# Mutating a nanobody against a TRM112-like protein

The target was the multifunctional methyltransferase subunit TRM112-like protein from Protostomia.

Target sequence: MKLLTHNMLTSNIIKGVTKGFPLKIVAKKVEVKEVDYNAAFIIKTLSRVDWPALHQAAIEVGHGEELPDELGEDFKENDTLLKKIHNALLQVEVIDGDLVCPESGRTFPISNGIPNMLLLEHEVGN

Starting nanobody, numbered sequentially rather than by an antibody scheme: QVQLQESGGGLVQAGGSLRLSCAASGNPSGIKNLGWYRQAPGKEREFVAAIYGDFVTEYADSVKGRFTISRDNAKNTVYLQMNSLKPEDTAVYYCASLGAGYWGQGTQVTVSS

Modelled complex:
Amino acid sequence: MKLLTHNMLTSNIIKGVTKGFPLKIVAKKVEVKEVDYNAAFIIKTLSRVDWPALHQAAIEVGHGEELPDELGEDFKENDTLLKKIHNALLQVEVIDGDLVCPESGRTFPISNGIPNMLLLEHEVGN
Amino acid sequence: QVQLQESGGGLVQAGGSLRLSCAASGNPSGIKNLGWYRQAPGKEREFVAAIYGDFVTEYADSVKGRFTISRDNAKNTVYLQMNSLKPEDTAVYYCASLGAGYWGQGTQVTVSS
């Protein structure tokens, strides 16, 4: 699971959950895999990313030192920072672990880098 | 309720291409994350590809570089473009809502050598 993928995941669809974002990461195995750097993609993607959630996820998987607490207005001009963001978003992968709803405690396994976010119909809120 | 309907399966020769469609109907407003799974005879259902929101995609290692997931929000439809098909891609392909608990009925893909 890439941390970009994690930023898109919520458990708010679980019945009675309103604070199911971000999901807590309990990582068992983390790898760094090479992905071609594209600064324009990173800049565009960051407009769609919740930065506090990304920063917290990076801490939880042992890559928090690479990222600042807050994203400055001039981040687009900082090539060193953009490369660190690229690493955290796209190159850090949780191979095995769990995602945990911070409100309900509902656990979703990560196996072979793929989060299992499948719910039973009776778990879905209306 | 949401209903998911797959289409575009069939028989194809090895090296060929197919495009699967997954159309969502009913009240699809809660469906932001969709995936494709497949099941070969005598095997467990396995992950193929997923799209999260509009642009975040994930693929199984076995299909990377050959398969492409995409979506058309105006049509409430997710696509799986399958290129360079191999006999081991033969399976029933299922569309699923990730986090909403809905599954399609499946579409058969058969790749002959």

The structures and binding effects described here may be plausible, but all were computed and none measured.

## CDR3, CDR1 and the target's loops

The first candidate carried Y102→I in CDR3, where the tyrosine had no lasting contact with the target. The result was a predicted gain, and the candidate became the current lead. Isoleucine made no steady contact either, and a backbone hydrogen bond between binder G99 and target M117 disappeared, so the contacts did not explain the improvement.

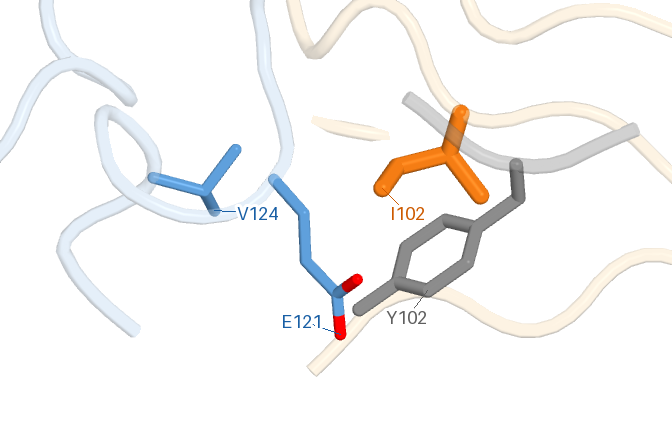
Y102→I near target E121 and V124, with the old side chain in gray, the new one in orange and target residues in blue. Throughout, dashed lines are the polar contacts of just the one model drawn; the text goes by what most predictions agree on, which may be fewer bonds.

In CDR1, G30→A added a methyl group to a residue that had made no steady contact. It was predicted to be tolerated, with no clear change, and the current lead stayed. The alanine rested against target I13, apparently too small a hydrophobic contact to matter.

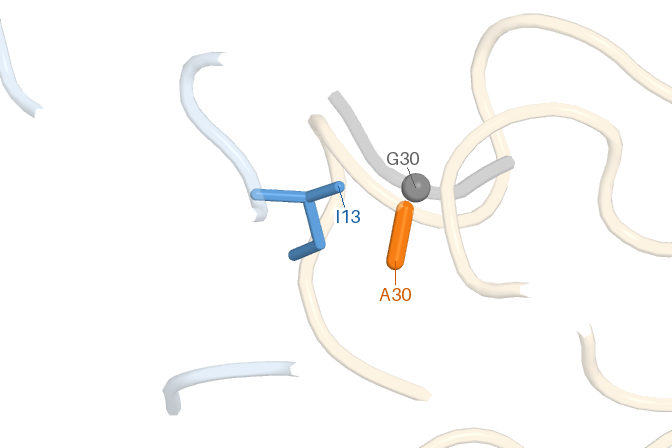
G30→A beside target I13.

The next candidate combined Y52→T, G99→A and G101→P. In CDR2, Y52 had lain against target T5, M8 and L9, while in CDR3, G99 had grazed target I13, M117 and L119, and G101 target L118 and L119. A large predicted loss ruled the combination out. The nanobody could not be placed reliably. Losing the aromatic ring or stiffening CDR3 could each have been responsible.

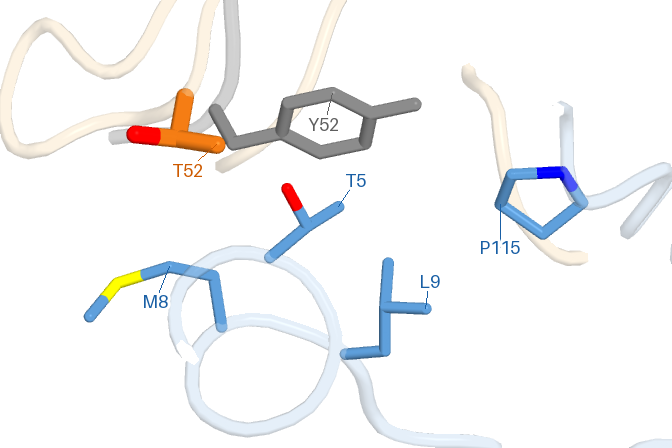
Y52→T laid onto the earlier design's pose, with target T5, M8, L9 and P115.

L98→F enlarged a CDR3 residue that had just reached target M117. This mutation was computed to be unfavorable and was dropped. Phenylalanine only brushed target P115, M117 and L118, although the backbone bond from binder G99 to target M117 returned. The ring probably added bulk without finding a snug fit.

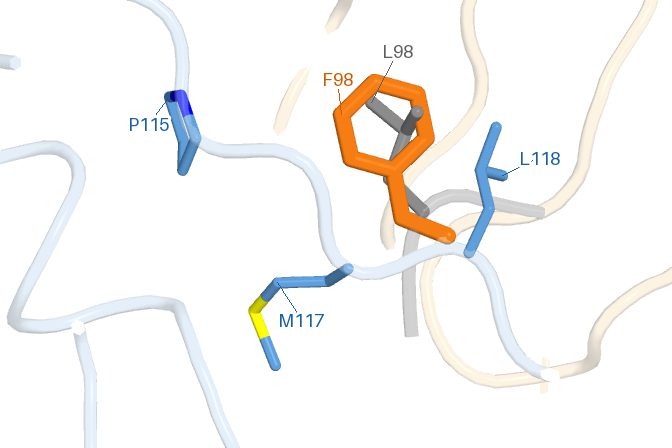
L98→F with target P115, M117 and L118.

S29→L and G30→A in CDR1 came together with E58→Q in CDR2. S29 had lightly touched target I13, G30 had no steady partner, and E58 had skimmed target K2 and T5. The set was predicted to boost binding and was carried forward. L29 settled against target N12 and I13, A30 grazed I13, and Q58 hydrogen-bonded to the backbone of target G113. Leucine offers more nonpolar surface than serine, and glutamine can donate a hydrogen bond where glutamate cannot. Either may have helped, but neither was tested alone.

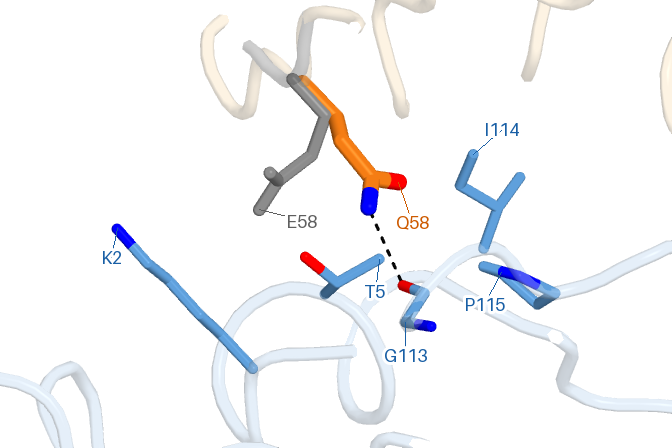
E58→Q among target K2, T5, G113, I114 and P115.

## CDR2 and the CDR1 flank

V56→F placed a ring in CDR2 where valine had nestled against target L4, T5 and M8, all helical residues. The candidate was expected to be a much weaker binder and was set aside. F56 met target K2, L4 and T5, binder Q58 switched its hydrogen bond from target G113 to T5, binder F55 left target T45, and binder K32 lost its bond to the backbone of target M8. The extra bulk seemed to shift the interface, and a new salt bridge from binder D54 to target R48 did not compensate.

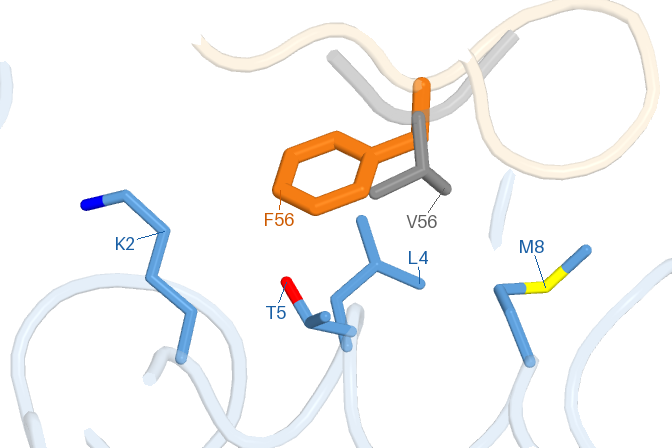
V56→F with target K2, L4, T5 and M8.

Q58→F replaced the amide that had bonded to the backbone of target G113. It was predicted to be severely damaging, so glutamine stayed. No dependable binding arrangement emerged. Phenylalanine cannot make that hydrogen bond and may also have been too large for the site.

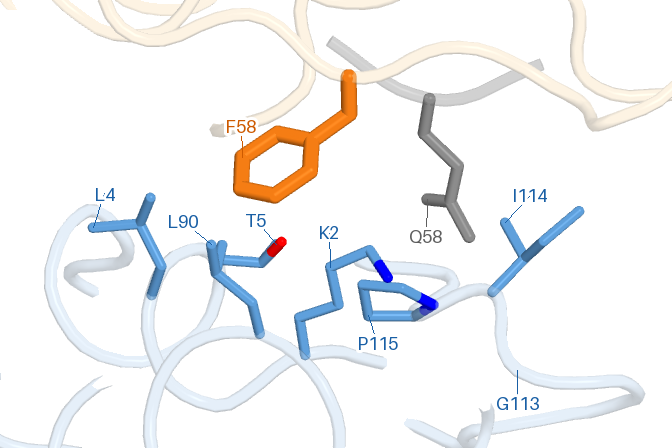
Q58→F with nearby target residues, including T5, G113 and I114.

Back in CDR1, L29→M altered the leucine lying against target N12 and I13. The exchange was computed to be neutral, and the current lead kept leucine. Methionine held only the contact with target N12, suggesting that another long nonpolar side chain could serve about as well.

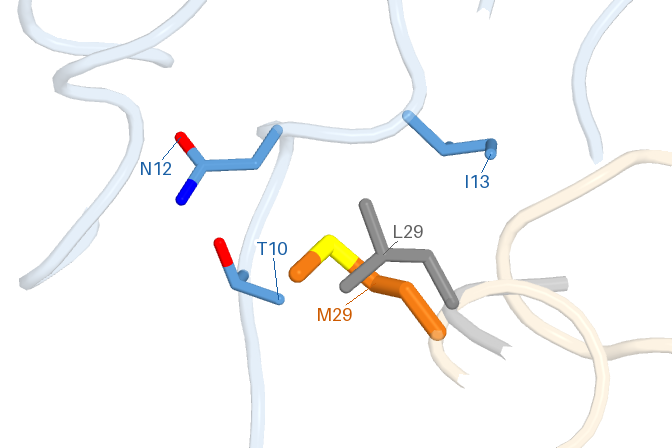
L29→M beside target T10, N12 and I13.

Y52→M, F55→L and V56→W reshaped CDR2 together. Y52 had covered target T5, M8, L9 and P115; F55 had met target L4, M8, T45 and R48; and V56 had sat against target L4, T5 and M8. The trio was predicted to diminish binding sharply and was discarded. Its placement was too uncertain to read contacts from. All three replacements were hydrophobic, which suggested that this patch also demanded a particular shape.

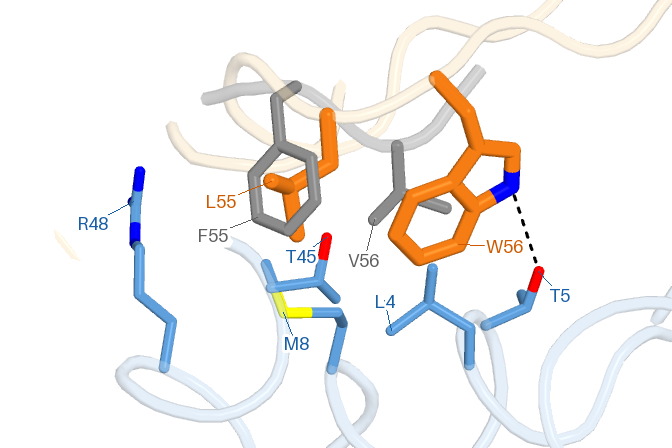
F55→L and V56→W with target L4, T5, M8, T45 and R48.

D54→G removed a charged CDR2 side chain that had no stable partner on the target. This was predicted to be advantageous, and the candidate took over as the current lead. Glycine made no steady contact itself, but binder K32 now leaned against target M8. A more flexible turn may have let the neighboring loops settle better.

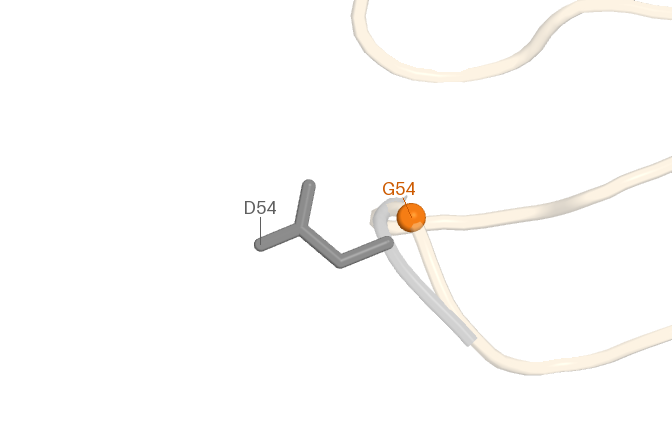
D54→G, with no target residue close enough to be drawn.

## The patch around target M8

Another candidate joined F55→S, V56→I and L98→V. F55 had spanned target L4, M8, T45 and R48, V56 had contacted target L4, T5 and M8, and L98 had brushed target M117 and L118. The predicted loss was large, and none of the three was kept. S55 hydrogen-bonded to target R48, I56 retained target L4 and M8, and V98 grazed target M117. Binder N27 gained contact with target I13, while binder K32 no longer leaned on target M8. Lost hydrophobic cover at position 55 was a plausible cause, though not an isolated one.

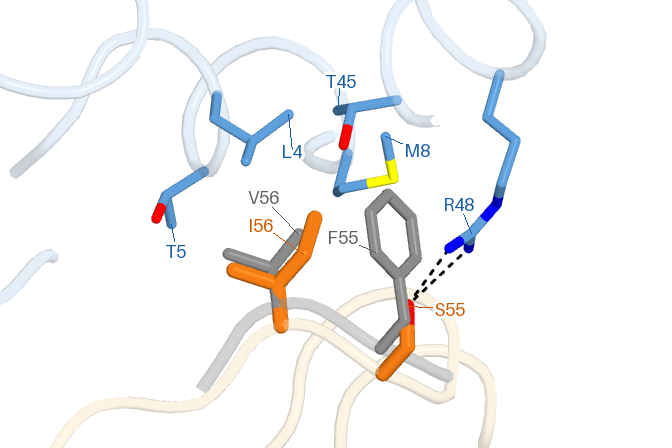
V56→I and F55→S with target L4, T5, M8, T45 and R48.

Y52→F removed only the hydroxyl from the ring resting on target T5, M8 and L9. The mutation was computed to be highly unfavorable, and tyrosine stayed. Phenylalanine kept the same partners. Elsewhere, binder V56 lost target M8, binder Q58 reached target I114, and the backbone of binder G53 bonded to target R48. The hydroxyl appeared to matter, but it had shown no hydrogen bond to the target, and the contacts did not explain so large an effect.

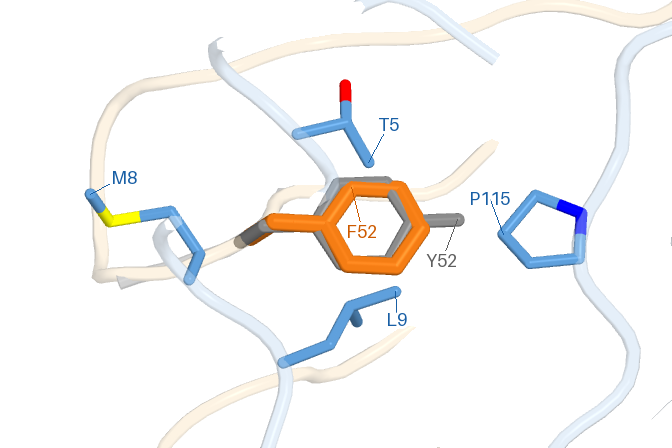
Y52→F with target T5, M8, L9 and P115.

L29→V, Y52→L and G101→L changed all three binding loops. L29 had contacted target N12, Y52 had covered target T5, M8 and L9, and G101 had skimmed target L118 and L119. Expected to be a far weaker binder, this candidate was rejected. V29 had no steady partner, L52 lost target L9, and binder K32 stopped resting on target M8, although L101 reached target I13 and L120. Losing the tyrosine may have been enough, but the other mutations could have contributed.

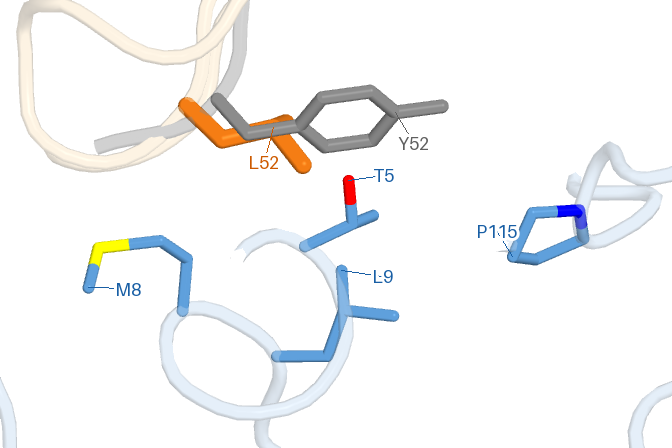
Y52→L beside target T5, M8, L9 and P115.

## Across the three binding loops

N27→G stripped a CDR1 side chain that had made only glancing contact with target I13 and N126. It was predicted to diminish binding and was not adopted. Glycine had no steady partner. Binder L29 lost target N12, and binder K32 lost both its packing and its hydrogen bond with target M8, although binder Y52 gained target P115. The asparagine may have helped hold CDR1 in shape.

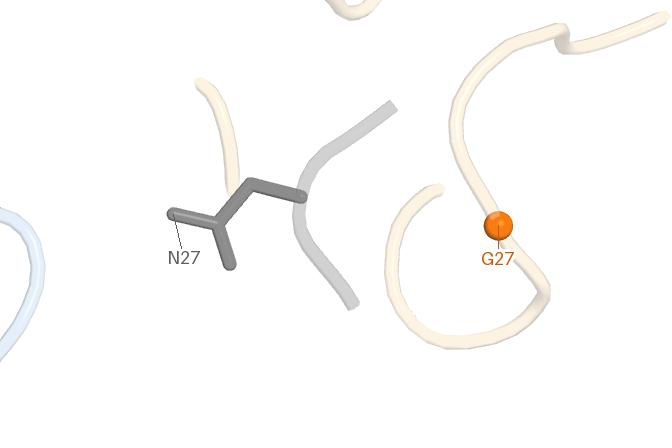
N27→G, with the old binder laid onto the new pose and no target residue near enough to draw.

G53→P constrained a CDR2 residue that had lightly touched target M8. A large predicted loss followed, leaving the current lead unchanged. The complex could not be modelled with confidence. Proline restricts backbone angles and may have prevented the turn that positions binder Y52 and F55.

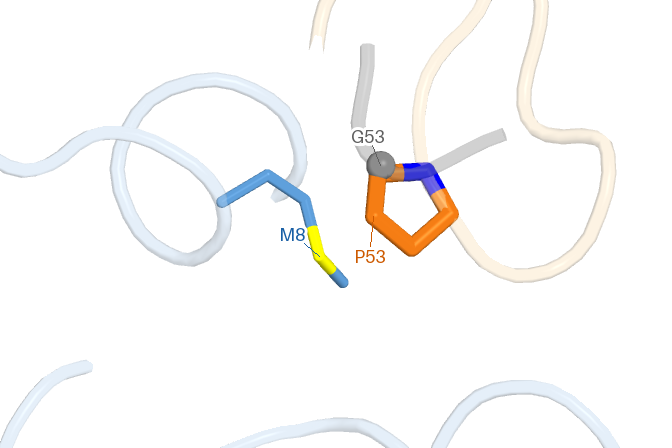
G53→P next to target M8.

F55→I put a branched side chain in place of the ring spanning target L4, M8, T45 and R48. It was predicted to be tolerated but brought no clear gain, so phenylalanine stayed. Isoleucine kept target M8 and R48, while binder Q58 gained target I114 and binder V56 lost target M8. Nonpolar bulk seemed to matter more here than aromaticity.

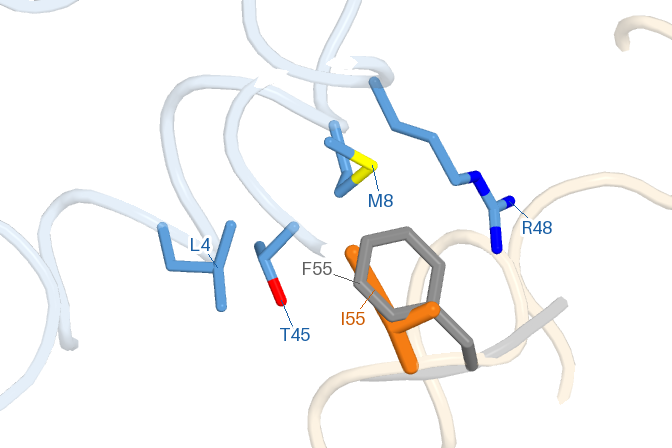
F55→I with target L4, M8, T45 and R48.

N27→R, Y52→L and G99→R were tried as a set. N27 had grazed target I13 and N126, Y52 had rested on target T5, M8 and L9, and G99 had brushed target I13, M117 and L119. Together they were predicted to be very damaging and were dropped. No trustworthy pose was found. The missing tyrosine was again a suspect, as was a bulky charge facing nonpolar target residues at position 99.

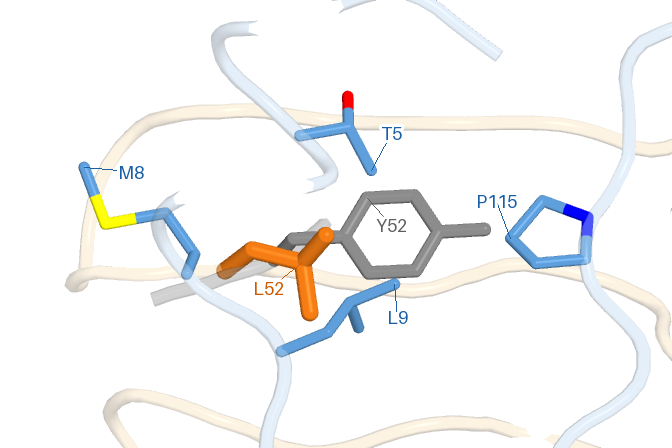
Y52→L among target T5, M8, L9 and P115.

G99→L added a hydrophobic side chain where glycine had just reached target I13, M117 and L119. The candidate was expected to be a weaker binder, and glycine was retained. Leucine pressed against target M117 and formed a backbone hydrogen bond with target L119. These added contacts did not account for the loss, though CDR3 may have needed glycine's flexibility.

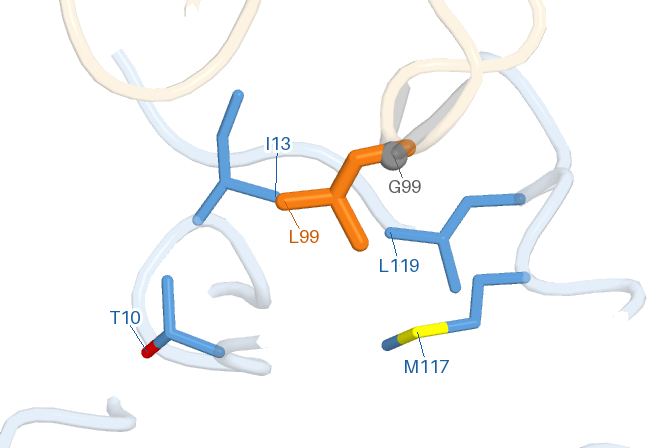
G99→L with target T10, I13, M117 and L119.

## The whole interface

The best design overall was the lead established by D54→G, which also carried S29→L, G30→A, E58→Q and Y102→I. It was expected to be a much stronger binder than the starting nanobody, and its interface was modelled with confidence.

Final sequence: QVQLQESGGGLVQAGGSLRLSCAASGNPLAIKNLGWYRQAPGKEREFVAAIYGGFVTQYADSVKGRFTISRDNAKNTVYLQMNSLKPEDTAVYYCASLGAGIWGQGTQVTVSS

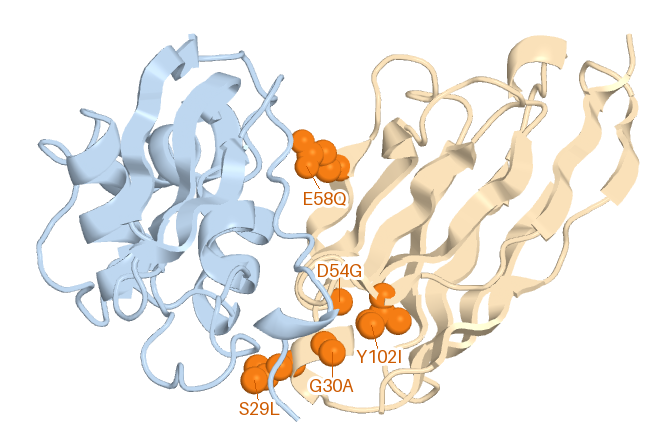
The final complex, with the target in pale blue, the binder in pale orange and side chains that differ from the start as orange spheres.

The predictions favored a binder whose CDR2 fitted closely over target L4, T5, M8 and L9 and extended to T45 and R48. That meant tyrosine at binder position 52, a sizeable hydrophobic residue such as phenylalanine or isoleucine at 55, and a compact valine at 56, with glycines at 53 and 54.

Around this center, the favored design used Q58 to hydrogen-bond to the backbone of target G113, and K32 and N33 to bond to that of target M8. Leucine or methionine at 29 lay against target N12, and isoleucine was preferred to tyrosine at 102 for no evident reason. Framework residues F47 and W103, which were never varied, rested on target I114 and L118, respectively.

The predictions argued against replacing binder Y52, even with phenylalanine, and against aromatic bulk at 56, 58 or 98, proline at 53, glycine at 27 and leucine at 99. Overall, they favored preserving the fit around target M8 over enlarging CDR3 side chains to make extra contacts.